# Substitutions in a minibinder against Collectin-12

The target was Collectin-12 from Amphibalanus amphitrite.

Target sequence: MALRVVTLSAALATAGAVCPSPQWLLYRDQCYWASPFPLEWRSVASVCELQAPGSRHVSVHDLQVAAFVAEQVLNGTGGWLGLRRPNESAGWQWSDGTPYDWHDWAAGQPRGDGERCAYLQRGGTDGWRDGDCIVSYLRFVCQTEDQLVTTTEPPETTQPYSTTAQATENSVTVS

Starting binder: SVREKLKEMVDLAEPMLTERRLRVIDKLLKDPKPQTLKFAAYSIIIVLRQKPPGYNEEKMKEIEKVFEEIMNL

This is the structural model for those sequences.
């Protein structure tokens, strides 16, 4: 079934799914690109914007994307995530403005003081770590939507049993 | 200088760049760090390799040499 879905994606989603170039990897309705060389965190968003329209430093909101970015996009080399804490009293923030609603910090992380930036360690799949935003140079991942976002409407199946409609009808056949 | 050479590459690519991308490139050109200049050059050479209107193979050979010089900073 999963392979048939992938094959169907190749037929229909390839027709509807367009990444900026062959160097970008498609996952769900997003395209991902790993940088060919390292950069300090603060410059990454500008470089991503230059690579393609709407391109931004990667944000990660579930385990499947986390694994895809770490293993497929970065191929185990590690690199920056688009996540920063501006100072010790601030919360963690994705540079693309999406909510900080999920994380995968490694045990004992984050642990630094002041401004910190999140990254994946080379060879590690044990979660995120925090590092120095200014002096560290790492590969990074840019993300953008494919040109045609038409196939990902996930939660409608969580509503289809329409328990209200079916249950209500069964309950209300009084009249 | 490296910035002057990169500005020449940008000027050649300018007809193929949007205003938004030109502003990003200008921001990167003001950054003193060599890594930032390398990414600017990387992004511009990709545009130039698409053979813009007025493409000249001899000029492109010169540009590729400049690109290699920048990437070795």
């Amino acid at each position: 079934m999963a392979l048939r879905v992938v094959t169907l994606s190749a037929a229909l989603a390839t027709a509807g799914a367009v990444c900026p170039s062959p160097q970008w990897l498609l996952y769900r309705d997003q395209c991902y690109w790993a940088s060919p060389f390292p950069l300090e965190w603060r410059s990454v968003a500008s470089v991503c914007e230059l690579q393609a329209p709407g391109s931004r430093h990667v944000s990660v909101h579930d385990l499947q994307v986390a694994a895809f970015v770490a293993e497929q996009v970065l191929n185990g080399t590690g690199g920056w995530l688009g996540l920063r804490r501006p100072n010790e009293s601030a919360g963690w923030q994705w540079s693309d403005g999406t909510p900080y609603d999920w994380h995968d910090w490694a045990a004992g992380q984050p642990r630094g003081d002041g401004e910190r930036c999140a990254y994946l360690q080379r060879g590690g799949t044990d979660g995120w770590r925090d590092g120095d935003c200014i002096v560290s140079y790492l590969r990074f991942v840019c993300q953008t939507e494919d040109q045609l976002v038409t196939t990902t409407e996930p939660p409608e199946t969580t509503q289809p049993y329409s328990t209200t409609a079916q249950a209500t009808e069964n309950s209300v056949t009084v009249s | 200088s490296v910035r002057e050479k990169l500005k020449e590459m940008v000027d050649l690519a300018e007809p193929m760049l949007t205003e938004r991308r030109l502003r990003v490139i200008d921001k990167l050109l003001k950054d003193p760090k060599p890594q930032t200049l390398k990414f600017a050059a990387y992004s511009i050479i990709i545009v130039l390799r698409q053979k813009p209107p007025g493409y000249n193979e001899e000029k492109m050979k010169e540009i590729e040499k400049v690109f290699e010089e920048i990437m070795n900073l």

All structures and binding effects described here were computed rather than measured.

## 1. Q35H

Binder Gln35, in helix 3, rested against target Tyr137. Our calculations indicated that Q35H was roughly neutral toward complex formation, so the parent sequence was kept. Histidine touched target Pro38 as well as Tyr137, and the binder shifted, losing its Arg20 salt bridge to target Glu49 but reaching target Pro53 and Glu156. The gains and losses may have cancelled.

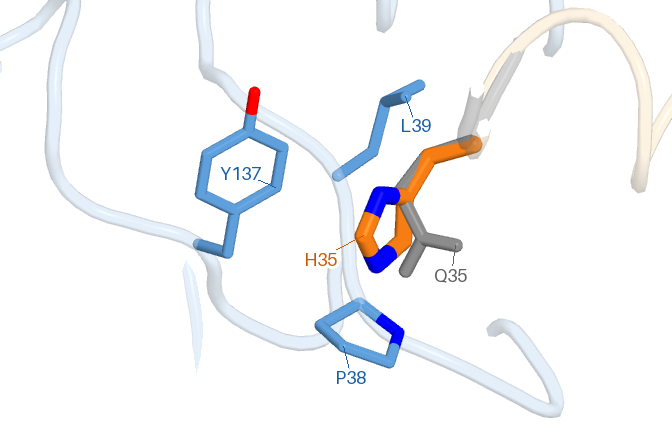
Q35H near target Pro38, Leu39 and Tyr137, with the old side chain gray, the new one orange and target residues blue. These views use one predicted model apiece and draw its polar contacts as dashes; the text goes by what most predictions agree on, which may be fewer bonds.

## 2. I25V

Binder Ile25, in helix 2, contacted target Leu50. Applying I25V yielded predicted binding about equal to that of the parent sequence, which stayed unchanged. Valine still reached Leu50, suggesting that isoleucine's extra carbon added little.

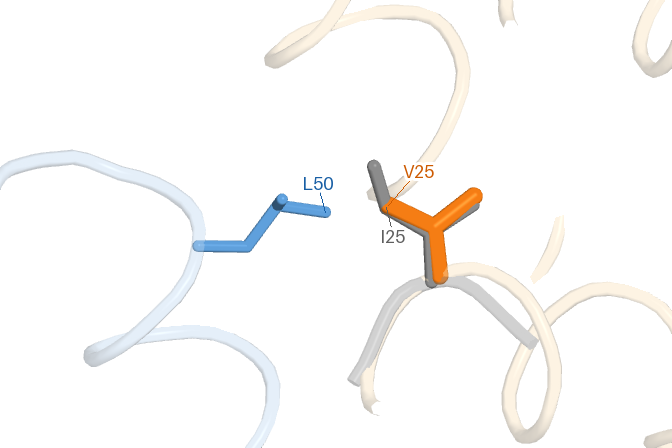
I25V beside target Leu50.

## 3. M71R

Binder Met71, in helix 4, lay against target Phe37. With M71R in place, the binder was predicted to bind more loosely, and the substitution was dropped. No reliable binding geometry emerged. A charged side chain was probably a poorer partner for this nonpolar patch than methionine.

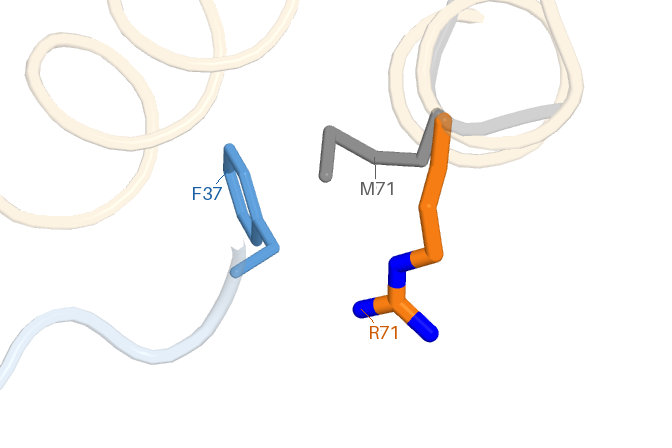
M71R overlaid on the parent's pose beside target Phe37.

## 4. Y42N

Binder Tyr42, in helix 3, touched target Trp33, Pro36 and Phe37. Y42N strongly disfavored computed binding and was discarded. The variant could not be placed with confidence, but small, polar asparagine presumably failed to cover these rings as tyrosine had.

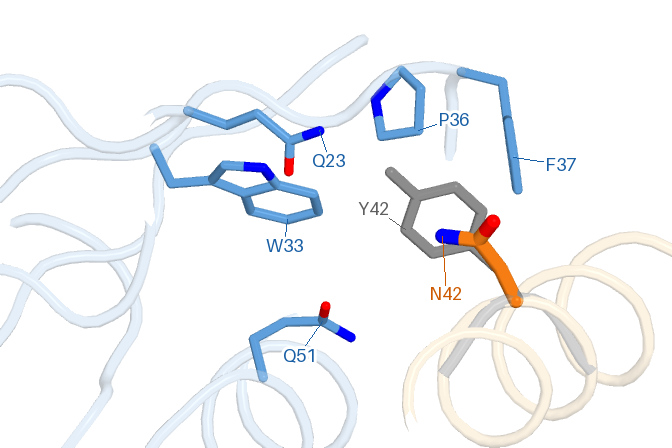
Y42N overlaid on the parent's pose near target Trp33, Pro36 and Phe37.

## 5. F39T

Binder Phe39, in helix 3, sat among target Ser35, Phe37, Leu39, Val47 and Phe140. Our calculations indicated that F39T strongly disfavored complex formation, so phenylalanine stayed. The new contacts were uncertain, although threonine would likely leave much of this mostly hydrophobic pocket empty.

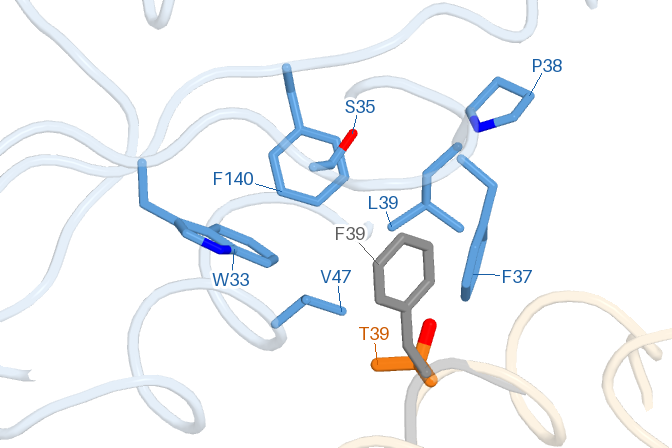
F39T overlaid on the parent's pose among target Phe37, Leu39, Val47 and Phe140.

## 6. F39K

F39K replaced the same pocket-filling binder ring with lysine. It yielded a much looser binder in the prediction and was set aside. There was no trustworthy complex to inspect. Lysine offered length, but burying its charge among nonpolar side chains would probably be costly.

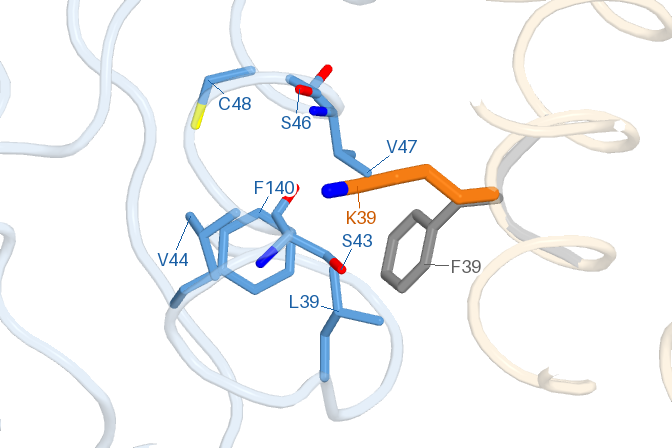
F39K overlaid on the parent's pose near target Leu39, Val47 and Phe140.

## 7. R20L

Binder Arg20, in a loop, formed a salt bridge with target Glu49. Once R20L was introduced, predicted binding weakened, and arginine was retained. The variant's position on the target was unclear. Leucine cannot form salt bridges or side-chain hydrogen bonds, which may explain the loss.

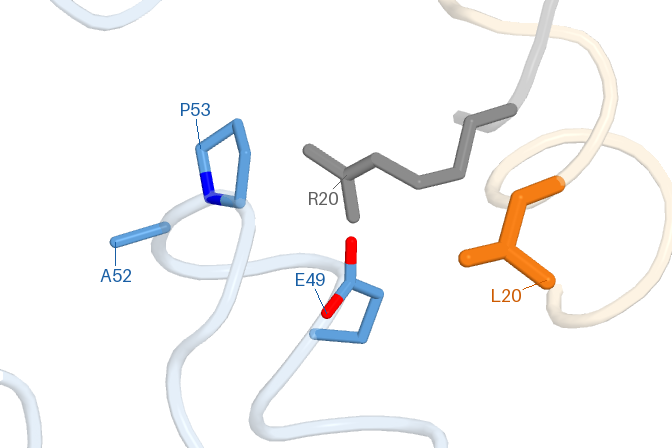
R20L near target Glu49, Ala52 and Pro53.

## 8. Q35N

Q35N shortened binder Gln35, the neighbor of target Tyr137. It had an essentially neutral influence on modelled binding and was not carried forward. Asparagine instead hydrogen-bonded to the backbone of target Pro38, while binder Phe39 gained contact with target Pro36. Together with Q35H, this suggested a tolerant position.

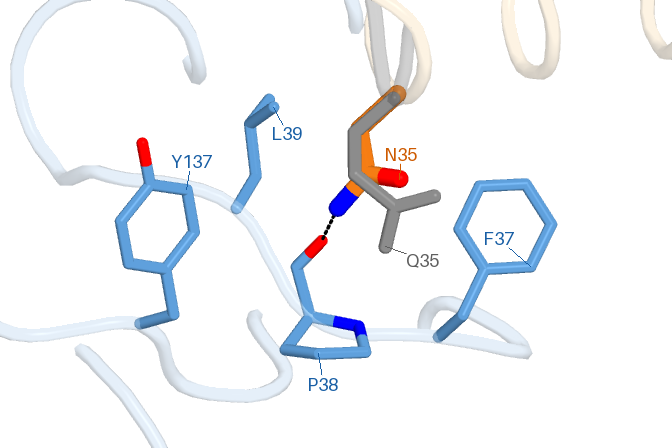
Q35N near target Pro38 and Tyr137.

## 9. F39V

F39V put valine where binder Phe39 had met target Phe37, Phe140 and their neighbors. The calculations showed complex formation to be heavily disfavored, and the parent sequence stood. No dependable arrangement was found. Since valine is nonpolar, hydrophobicity alone seemed insufficient: the pocket probably needed a ring's size and shape.

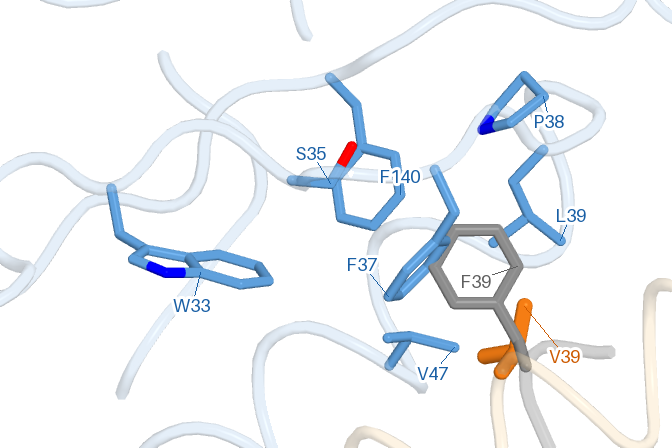
F39V among target Phe37, Leu39, Val47 and Phe140.

## 10. V24R

Binder Val24, in helix 2, pressed against target Ser46, Glu49 and Leu50. V24R yielded far weaker predicted binding and was rejected. The complex could not be modelled reliably. Although arginine might have paired with Glu49, it was probably too bulky for this close approach between helices.

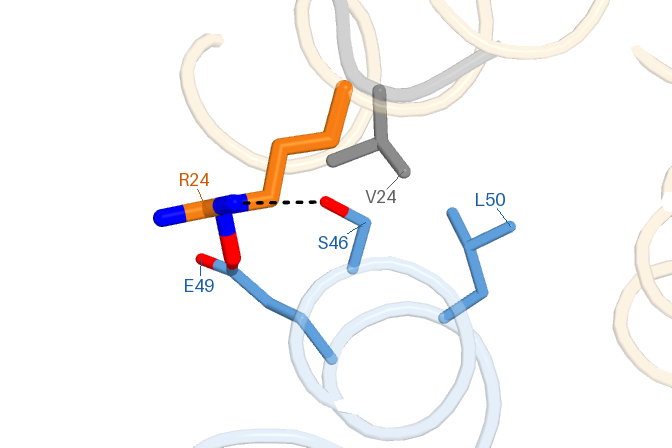
V24R beside target Ser46, Glu49 and Leu50.

## 11. V24A

V24A trimmed the same binder valine facing target Ser46, Glu49 and Leu50. With alanine there, the binder was predicted to bind more tightly, and this variant became the parent sequence.

Ala24 kept the Glu49 and Leu50 contacts. The binder shifted, its Arg20 moving its salt bridge from target Glu49 to Glu156 and touching target Pro53, while binder Arg21 also reached Glu156. A smaller side chain may have let helix 2 settle more comfortably, consistent with the arginine result.

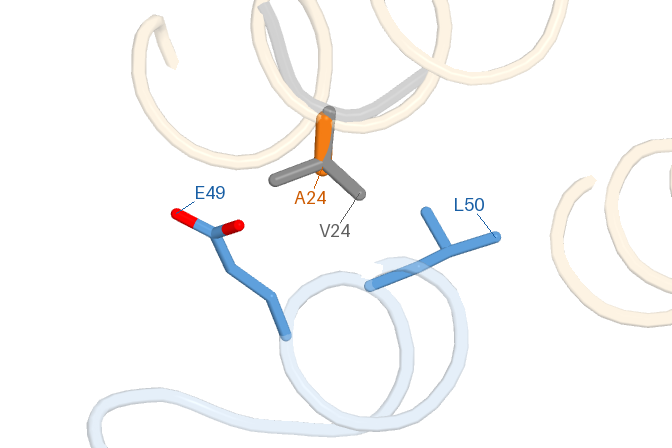
V24A beside target Glu49 and Leu50.

## 12. F39Y

Binder Phe39 now contacted target Ser35, Pro36, Phe37, Leu39, Val47 and Phe140. F39Y within this pocket favored predicted binding and joined V24A in the parent sequence.

Tyrosine preserved the nonpolar contacts and added hydrogen bonds to target Ser35 and the Phe37 backbone. As the binder moved, its Arg20 salt bridge returned from target Glu156 to Glu49, and its Tyr42 regained target Trp33. Unlike threonine, lysine and valine, tyrosine kept the ring, so it could plausibly fill the pocket while engaging polar groups there.

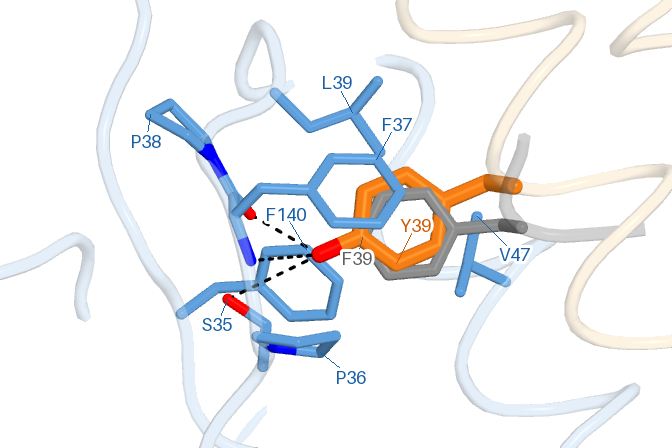
F39Y among target Ser35, Phe37, Leu39, Val47 and Phe140.

## 13. K33R

Binder Lys33, in a loop, only grazed target Tyr137 at this stage. Our calculations indicated that K33R strongly disfavored complex formation, so lysine remained.

Arginine formed a salt bridge with target Glu40 but also approached the positively charged target Arg42. The binder shifted, losing the hydrogen bond from its Arg21 to the target Leu50 backbone and a contact between its Ala24 and target Ser46. Repulsion and these losses may have outweighed the new pairing.

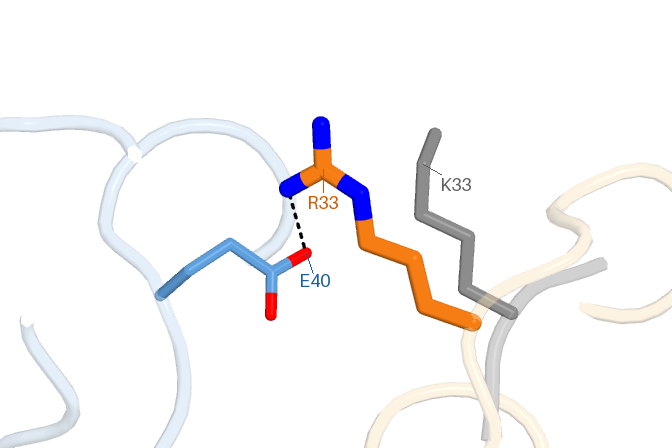
K33R beside target Glu40.

## 14. S43A

Binder Ser43, in helix 3, touched target Leu50 and hydrogen-bonded to target Gln51. Applied to the parent sequence, S43A yielded a much tighter predicted binder and was carried forward.

Alanine nestled against target Phe37 and Val47, while its backbone hydrogen-bonded to Gln51. In the shifted complex, binder Arg21 and Lys33 gained hydrogen bonds to the backbones of target Gln51 and Ile134, respectively, although binder Tyr39 lost its bond to target Ser35. A methyl group probably suited the nonpolar surroundings better, and alanine's preference for helices may have helped.

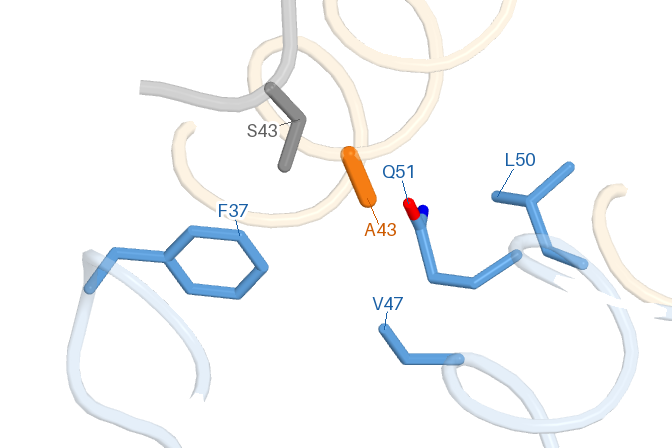
S43A among target Phe37, Val47, Leu50 and Gln51.

## 15. R21Y

Binder Arg21, in helix 2, hydrogen-bonded to the backbones of target Leu50 and Gln51 and leaned on Leu50 and Pro53. Once R21Y was made, the binder was predicted to bind far more loosely, so the parent sequence was retained.

The binder shifted, yet tyrosine kept all these contacts except the Gln51 bond. Losing that bond and the positive charge may have mattered, but the contacts did not fully explain so large a drop.

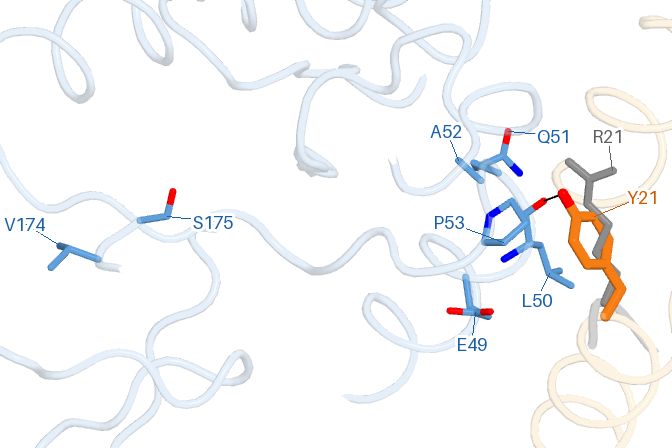
R21Y near target Leu50, Gln51 and Pro53.

## The final design and the target's preferences

The best design combined V24A, F39Y and S43A. Its interface was modelled with confidence, and it was predicted to bind far better than the starting binder.

Final sequence: SVREKLKEMVDLAEPMLTERRLRAIDKLLKDPKPQTLKYAAYAIIIVLRQKPPGYNEEKMKEIEKVFEEIMNL

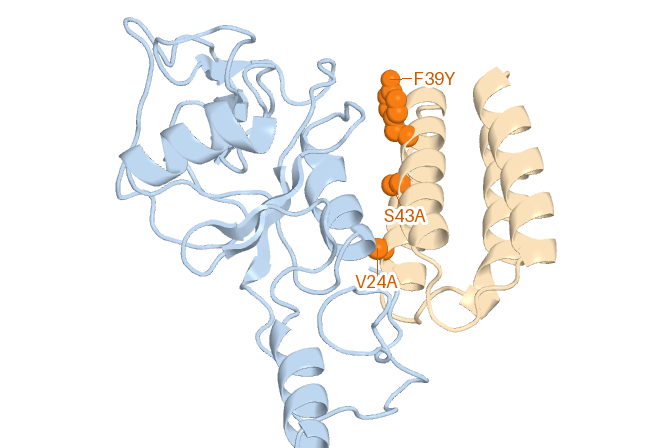
The final complex, with the target pale blue, the binder pale orange and the V24A, F39Y and S43A side chains as orange spheres.

The predictions favored aromatic rings at binder positions 39 and 42, covering the hydrophobic surface around target Phe37, with tyrosine the best residue tried at both. They preferred small, nonpolar alanine at binder positions 24 and 43, facing the target helix that carries Val47 and Leu50. They also favored keeping binder Arg20 for a salt bridge, Arg21 for hydrogen bonds to the target backbone, and Met71 over arginine. Binder positions 25 and 35 tolerated the modest substitutions tried.

The substitutions to avoid, by these predictions, were those that removed either ring, replaced binder Arg20 or Arg21 with the uncharged residues tried, or put arginine at binder positions 24 or 33, even with a target glutamate nearby.